Side-chain swaps in an antibody Fv modelled against a transposase IS200-like domain-containing protein

A tyrosine ringed by antibody loops marked the binding site on the target, a transposase IS200-like domain-containing protein. It lay on a helical surface that mixed hydrophobic side chains with charged ones, notably arginines.

Target sequence: MPVRFQHDQQPNSIYFVTFTCYKWLPLFRETNAYDAVYKWFDSLYRNNIYVTGYVIMPNHVHALLYFPQMPKSLNTIIGNAKRFLAYQIIRRLEEKKPLTCWIHCMPV

Starting Fv: VH: EVQLVESGGGLVQPGGSLRLSCAASGYTFSYYSMNWVRQAPGKGLEWVGMIDPGDGKTRYNQKFKDRFTISVDKSKNTLYLQMNSLRAEDTAVYYCARDLTELLPGDLAYWGQGTLVTVSS VL: DIQMTQSPSSLSASVGDRVTITCRASKTIYDFLAWYQQKPGKAPKLLIYSADELQSGVPSRFSGSGSGTDFTLTISSLQPEDFATYYCQQPIFLPSTFGQGTKVEIK

In silico complex, binder last:
Amino acid sequence: MPVRFQHDQQPNSIYFVTFTCYKWLPLFRETNAYDAVYKWFDSLYRNNIYVTGYVIMPNHVHALLYFPQMPKSLNTIIGNAKRFLAYQIIRRLEEKKPLTCWIHCMPV
Amino acid sequence: EVQLVESGGGLVQPGGSLRLSCAASGYTFSYYSMNWVRQAPGKGLEWVGMIDPGDGKTRYNQKFKDRFTISVDKSKNTLYLQMNSLRAEDTAVYYCARDLTELLPGDLAYWGQGTLVTVSS
Amino acid sequence: DIQMTQSPSSLSASVGDRVTITCRASKTIYDFLAWYQQKPGKAPKLLIYSADELQSGVPSRFSGSGSGTDFTLTISSLQPEDFATYYCQQPIFLPSTFGQGTKVEIK
Repeated sequence: MPVRFQHDQQPNSIYFVTFTCYKWLPLFRETNAYDAVYKWFDSLYRNNIYVTGYVIMPNHVHALLYFPQMPKSLNTIIGNAKRFLAYQIIRRLEEKKPLTCWIHCMPV
Repeated sequence: EVQLVESGGGLVQPGGSLRLSCAASGYTFSYYSMNWVRQAPGKGLEWVGMIDPGDGKTRYNQKFKDRFTISVDKSKNTLYLQMNSLRAEDTAVYYCARDLTELLPGDLAYWGQGTLVTVSS
Repeated sequence: DIQMTQSPSSLSASVGDRVTITCRASKTIYDFLAWYQQKPGKAPKLLIYSADELQSGVPSRFSGSGSGTDFTLTISSLQPEDFATYYCQQPIFLPSTFGQGTKVEIK
């Protein structure tokens, strides 16, 4: 965790993050997973990380994150966010279309 | 420190009902999803269901959906499992378990010691 | 439901041996795979999450690997306290499912 132990502990740091769906598929739209993005933002606020700007597109999310104080675990925080959003999308896709029904009900 | 304590297990006849409790302490209850997992004697682990404490939304193993109900009482930091129409195959140790993080549900980092439910005539 | 199949069902090994347990999912679960240790009369203990992330307080001799459908738990140098049953779990598709378990016996 080199950044968190360096003298680069500047207050008021801003980071730009992007989460892109697999193959640019519009999975946020297809799963209506926009509420999951806001749940992630709420978790950031509870940890004193503020979203100063964002866009949620059908196939990706951009967010500008403001850190009043740089956390020790930035890479973990970002990694868990990516995994959380992926988890929500995948789970909603599975709930929408059970694989067994798809195989038998769709002759493609 | 995170502590989970199950209670309410015991002997019940087939067709009966039982309500299990899981008292939680050492963390902000509403921030983490809670799960029920069971283990029949000498058998493996079986996920029963979960509840998101933020919106109260539940998810069930469909095998139990019509017979088991998961709920919470936020004022008491307590998770419940209401079990109805019990059968012999429901005999198991029932564990409550909390997710590892607020965001990544399903990785069960904290467990109670379990409470035994025996369904027998 | 996603079937999680562990191999072997049981094994015996000596202290200091490298032990490998495998877990296969019936469809891709990406890297959403956890490993648990359970000793007799005790609740399960989370060892590994997200296929390869070591839980806090777990000895570094434990490691996980794999993605997609095939996953491995490795104990690099088996210790007497590692006698237990090990379970894999996928948490991403409902219902969440566990493997049938692998019993590890020392000696």

All structures and outcomes described here were computed predictions and have not been verified by measurement. Numbering runs sequentially along each chain, with binder residues labelled VH or VL and target residues left without a chain label. Each design was made from, and compared with, the best one so far, called the template.

The first design put phenylalanine in place of VH Glu102, in CDR-H3, and predicted affinity worsened. The glutamate had formed a salt bridge with target Arg46, whereas the new design could not be placed reliably on the target. Loss of the charge pair was a plausible cause.

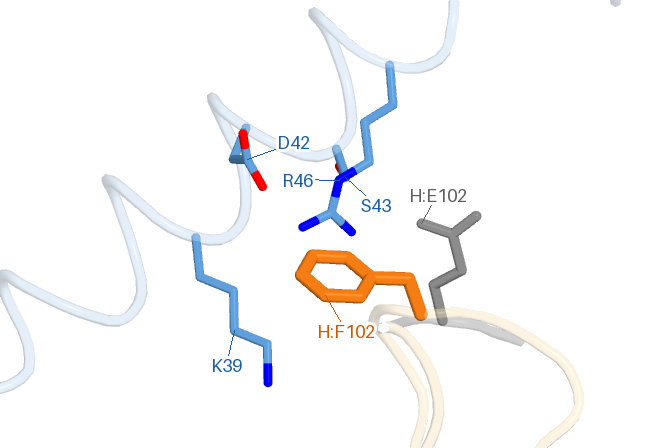
Phenylalanine (orange) in place of VH Glu102 (gray), with target Lys39, Asp42, Ser43 and Arg46 (blue). These views use one predicted model apiece and draw its polar contacts as dashes; the text counts only contacts that most of the models share.

Proline in place of VL Tyr30, in CDR-L1, yielded a binder expected to grip less firmly than the template. The tyrosine had rested against target Ile90, and no dependable binding arrangement emerged with proline. The swap may have removed useful hydrophobic cover or distorted the loop.

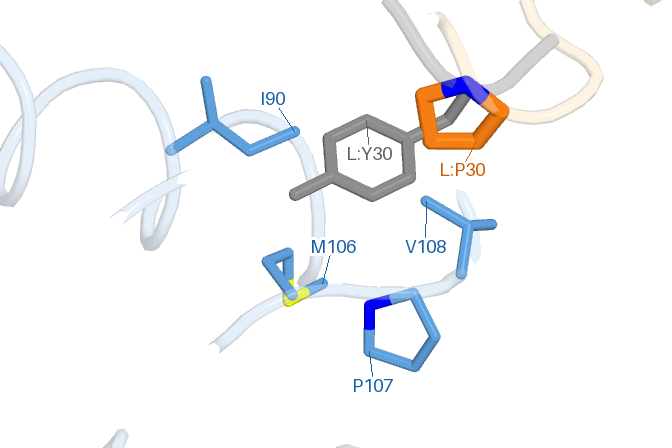
Proline in place of VL Tyr30, with target Ile90, Met106, Pro107 and Val108.

The model suggested that aspartate in place of VH Glu102 enhanced recognition. The shorter acid kept the salt bridge to Arg46 while also packing against Ser43 and hydrogen-bonding to it. Its carboxylate was apparently well placed to serve both partners, and this design became the template.

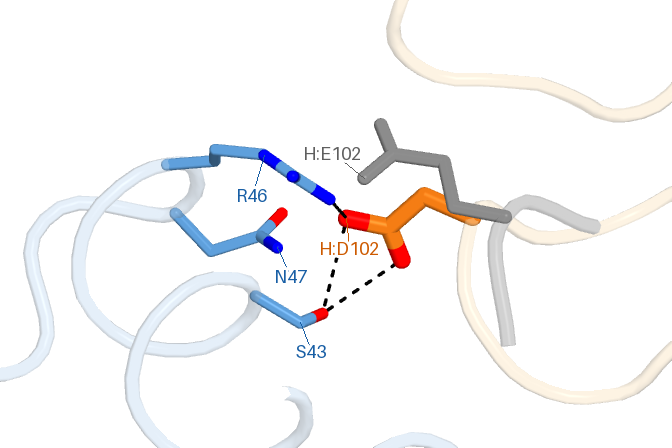
Aspartate in place of VH Glu102, with target Ser43, Arg46 and Asn47.

For glycine in place of VL Ser50, in CDR-L2, the predicted outcome was little change in affinity. Serine had lain against Arg83 and hydrogen-bonded to it, while glycine only grazed it. That bond seemed to contribute little, perhaps because water could replace it. The template kept serine.

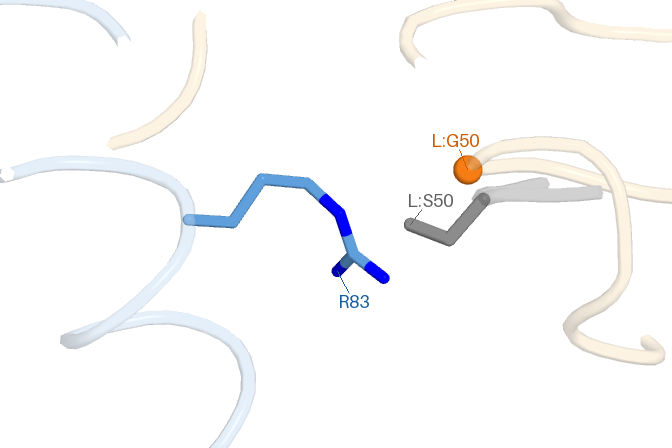
Glycine in place of VL Ser50, with target Arg83.

With tyrosine in place of VL Phe93, in CDR-L3, computed affinity was roughly maintained. Packing against Ile90 and Glu94 gave way to a hydrogen bond with Glu94. The trade appeared about even and was not carried forward.

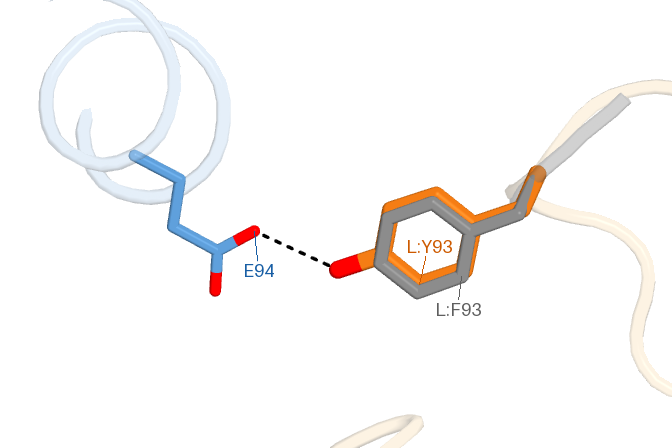
Tyrosine in place of VL Phe93, with target Glu94 and the old binder superimposed on the new pose.

Leucine in place of VL Phe93 gave a binder predicted to hold about as firmly as the template. Leucine still leaned on Glu94 but no longer on Ile90, suggesting that an aromatic ring was not essential here. Phenylalanine stayed.

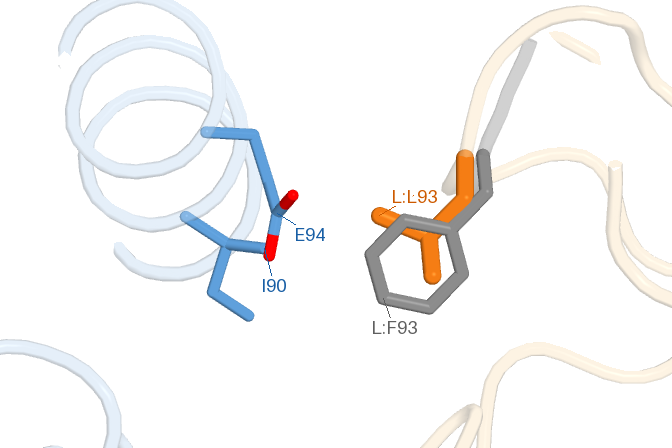
Leucine in place of VL Phe93, with target Ile90 and Glu94.

Modelling indicated that glutamate in place of VH Thr101, in CDR-H3, severely hindered recognition. Threonine had only brushed Asn80, yet the new design had no trustworthy placement on the target. So slight a contact did not explain the loss, although a longer, charged side chain might have disturbed the loop.

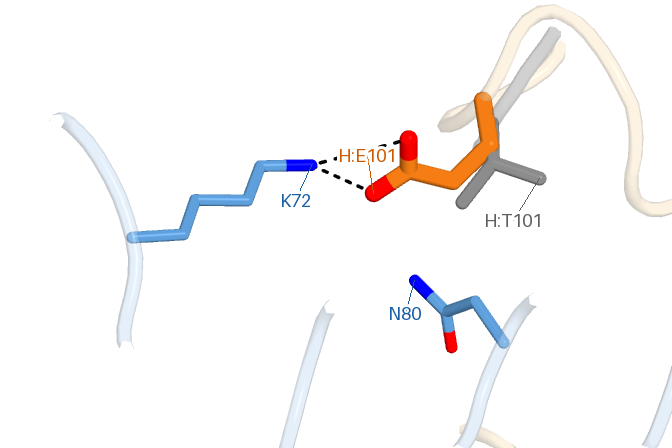
Glutamate in place of VH Thr101, with target Lys72 and Asn80.

For aspartate in place of VL Leu94, in CDR-L3, the prediction was a gain of affinity. In the template, leucine scarcely reached Arg91, whereas aspartate formed a salt bridge with it. Elsewhere, VH Arg59 gained a hydrogen bond to Tyr87, the tyrosine marking the site, and VH Leu104 settled against the same residue. A backbone hydrogen bond also joined VL Ile92 to Arg91. Pairing the arginine with an acid probably helped seat the surrounding loops, and this design became the template.

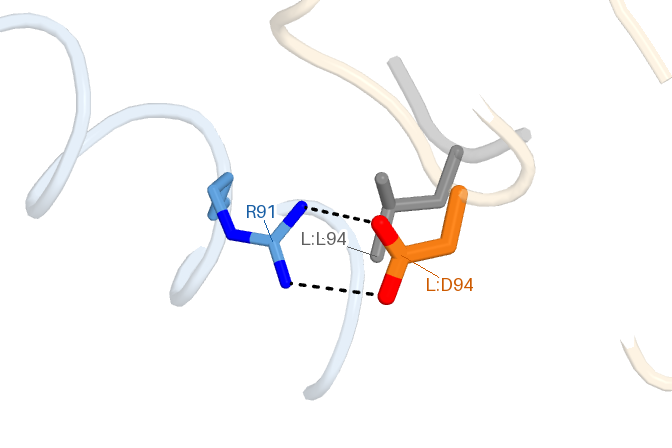
Aspartate in place of VL Leu94, with target Arg91.

With glycine in place of VL Tyr30, modelled affinity declined. Glycine made no lasting contact with the target, and Ile90 lost its packing with both this position and VL Ile92. The salt bridge from VL Lys27 to Glu94 also disappeared, as did the contact of VH Leu104 with Tyr87. Together with the proline result, this suggested that the large side chain helped brace its neighbours.

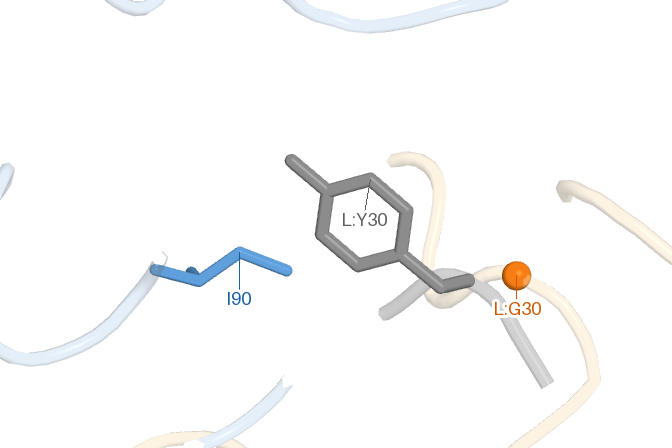
Glycine in place of VL Tyr30, with target Ile90.

Glutamate in place of VH Asp102, a return to the starting residue, produced a binder expected to grip less firmly. The Arg46 salt bridge survived, but the hydrogen bond moved from Ser43 to Asn47, and VH Leu103 gained packing against Lys39. These contacts apparently did not make up for the fit of the shorter acid, which was retained.

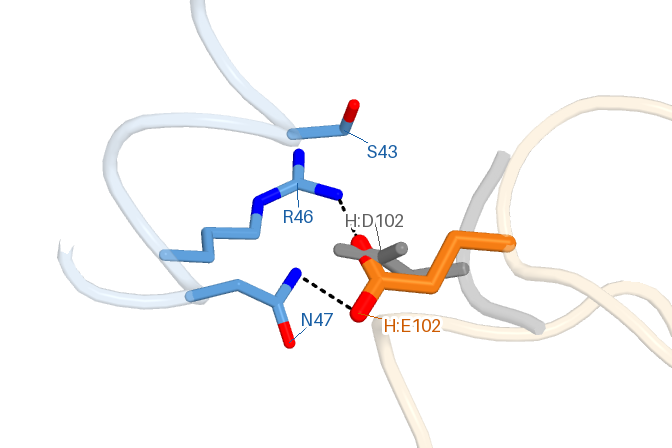
Glutamate in place of VH Asp102, with target Ser43, Arg46 and Asn47.

According to the model, threonine in place of VL Pro91, in CDR-L3, enhanced recognition. Both residues made only glancing contact with Tyr87, so direct interaction did not explain the gain. Neighbouring VL Ile92 began to pack against target Arg91, while VH Leu104 lost its packing with Phe84. Removing proline's backbone constraint may have let the loop settle better. This design became the template.

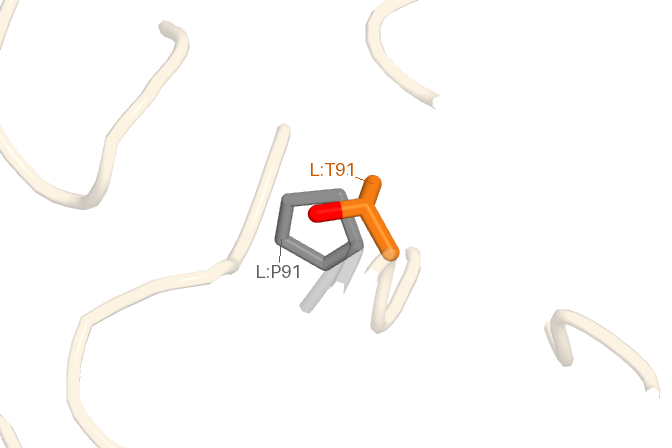
Threonine in place of VL Pro91, with no target residue near enough to be drawn.

For aspartate in place of VL Phe93, the predicted outcome was a loss of affinity. Phenylalanine had covered Ile90 and Glu94, but aspartate merely skimmed Arg91, and VL Ile92 no longer packed against that arginine. Since tyrosine and leucine had been tolerated, the position seemed to prefer uncharged bulk, and Glu94 may have repelled the acid.

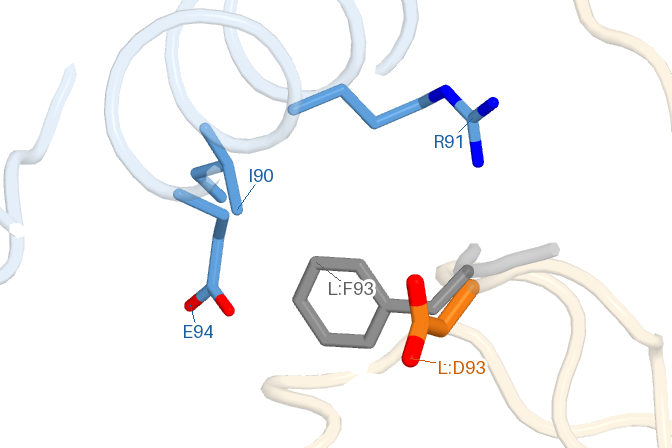
Aspartate in place of VL Phe93, with target Ile90, Arg91 and Glu94.

With tyrosine in place of VH Asp102, predicted affinity fell sharply. Tyrosine lay against Lys39, Ser43 and Arg46 and hydrogen-bonded to Asp42, but gave up the Arg46 salt bridge and the Ser43 hydrogen bond. Broader contact appeared a poor substitute for a compact, complementary charge.

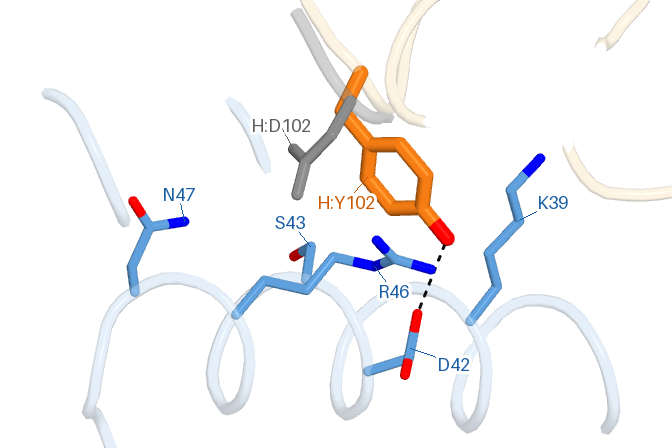
Tyrosine in place of VH Asp102, with target Lys39, Asp42, Ser43, Arg46 and Asn47.

Isoleucine in place of VH Arg59, in CDR-H2, yielded a binder computed to hold about as firmly as the template. The arginine had hydrogen-bonded to Tyr87 but sat near the like charge of Arg91, while isoleucine made no persistent target contact. The lost bond and the relieved repulsion may have cancelled out. Arginine was kept.

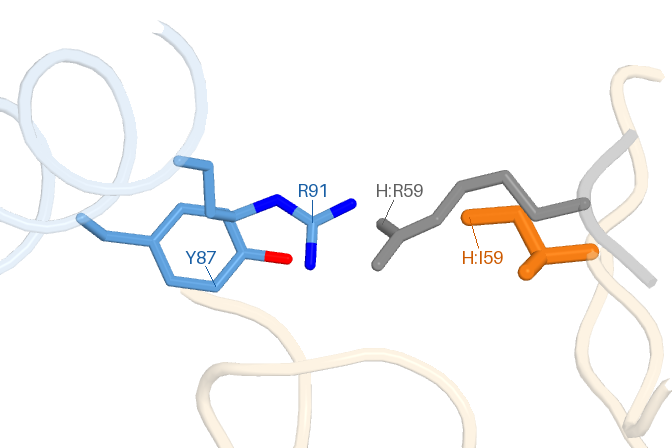
Isoleucine in place of VH Arg59, with target Tyr87 and Arg91.

The model suggested that tyrosine in place of VL Thr91 left recognition essentially unaffected. Like threonine, it hardly met Tyr87, although the starting design's salt bridge between VH Asp52 and Lys39 reappeared. Similar results from such different side chains fitted the idea that removing proline was what had mattered. Threonine remained.

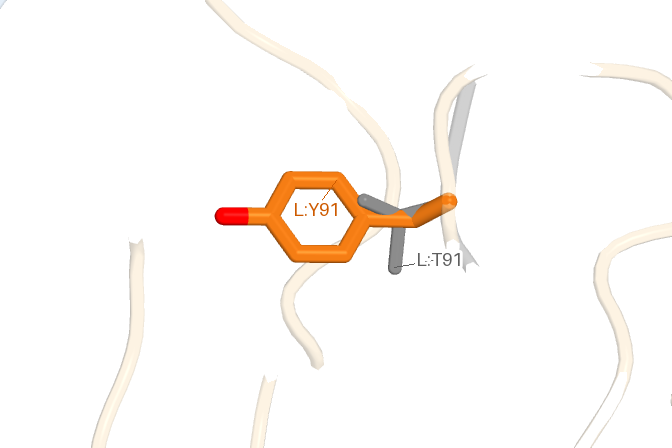
Tyrosine in place of VL Thr91, with no target residue near enough to be drawn.

For leucine in place of VH Asp102, the prediction was a loss of affinity. Leucine rested against Ser43 but could neither hydrogen-bond to it through its side chain nor pair with Arg46. Because leucine resembles aspartate in its branching, the result pointed to the carboxylate as the important feature, and the template was unchanged.

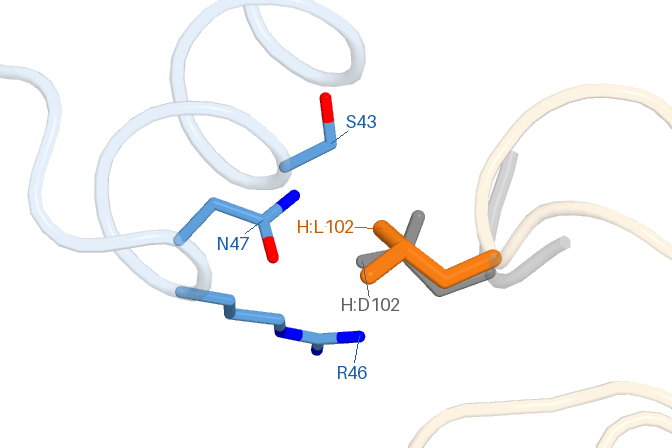
Leucine in place of VH Asp102, with target Ser43, Arg46 and Asn47.

The best design overall carried aspartate in place of VH Glu102, aspartate in place of VL Leu94 and threonine in place of VL Pro91. It was predicted to bind far better than the starting Fv, and its interface was modelled with confidence.

Final Fv: VH: EVQLVESGGGLVQPGGSLRLSCAASGYTFSYYSMNWVRQAPGKGLEWVGMIDPGDGKTRYNQKFKDRFTISVDKSKNTLYLQMNSLRAEDTAVYYCARDLTDLLPGDLAYWGQGTLVTVSS VL: DIQMTQSPSSLSASVGDRVTITCRASKTIYDFLAWYQQKPGKAPKLLIYSADELQSGVPSRFSGSGSGTDFTLTISSLQPEDFATYYCQQTIFDPSTFGQGTKVEIK

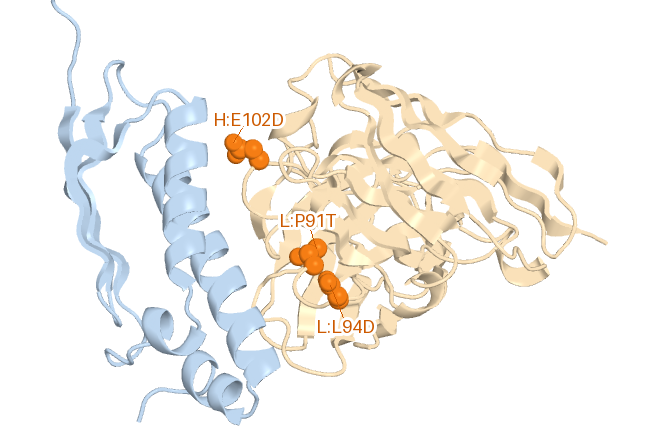
The whole final complex, with the target in pale blue, the binder in pale orange and side chains that differ from the start as orange spheres.

The predictions favored short acids facing target arginines on either side of a hydrophobic centre, with VH Asp102 engaging Arg46 and Ser43, and VL Asp94 engaging Arg91. Between them, VH Leu103 covered Trp40 and Phe84, while VH Leu104, VH Pro105, VL Phe32 and VL Ile92 surrounded Tyr87, although none of these central positions was varied. The model also preferred tyrosine at VL position 30 against Ile90, a bulky uncharged residue at VL position 93, and threonine or tyrosine over proline at VL position 91. VL position 50 and VH position 59 each tolerated the loss of a hydrogen bond. The predicted choices to avoid were a longer acid or a hydrophobic or aromatic residue at VH position 102, glutamate at VH position 101, proline or glycine at VL position 30, and aspartate at VL position 93, beside the target's Glu94.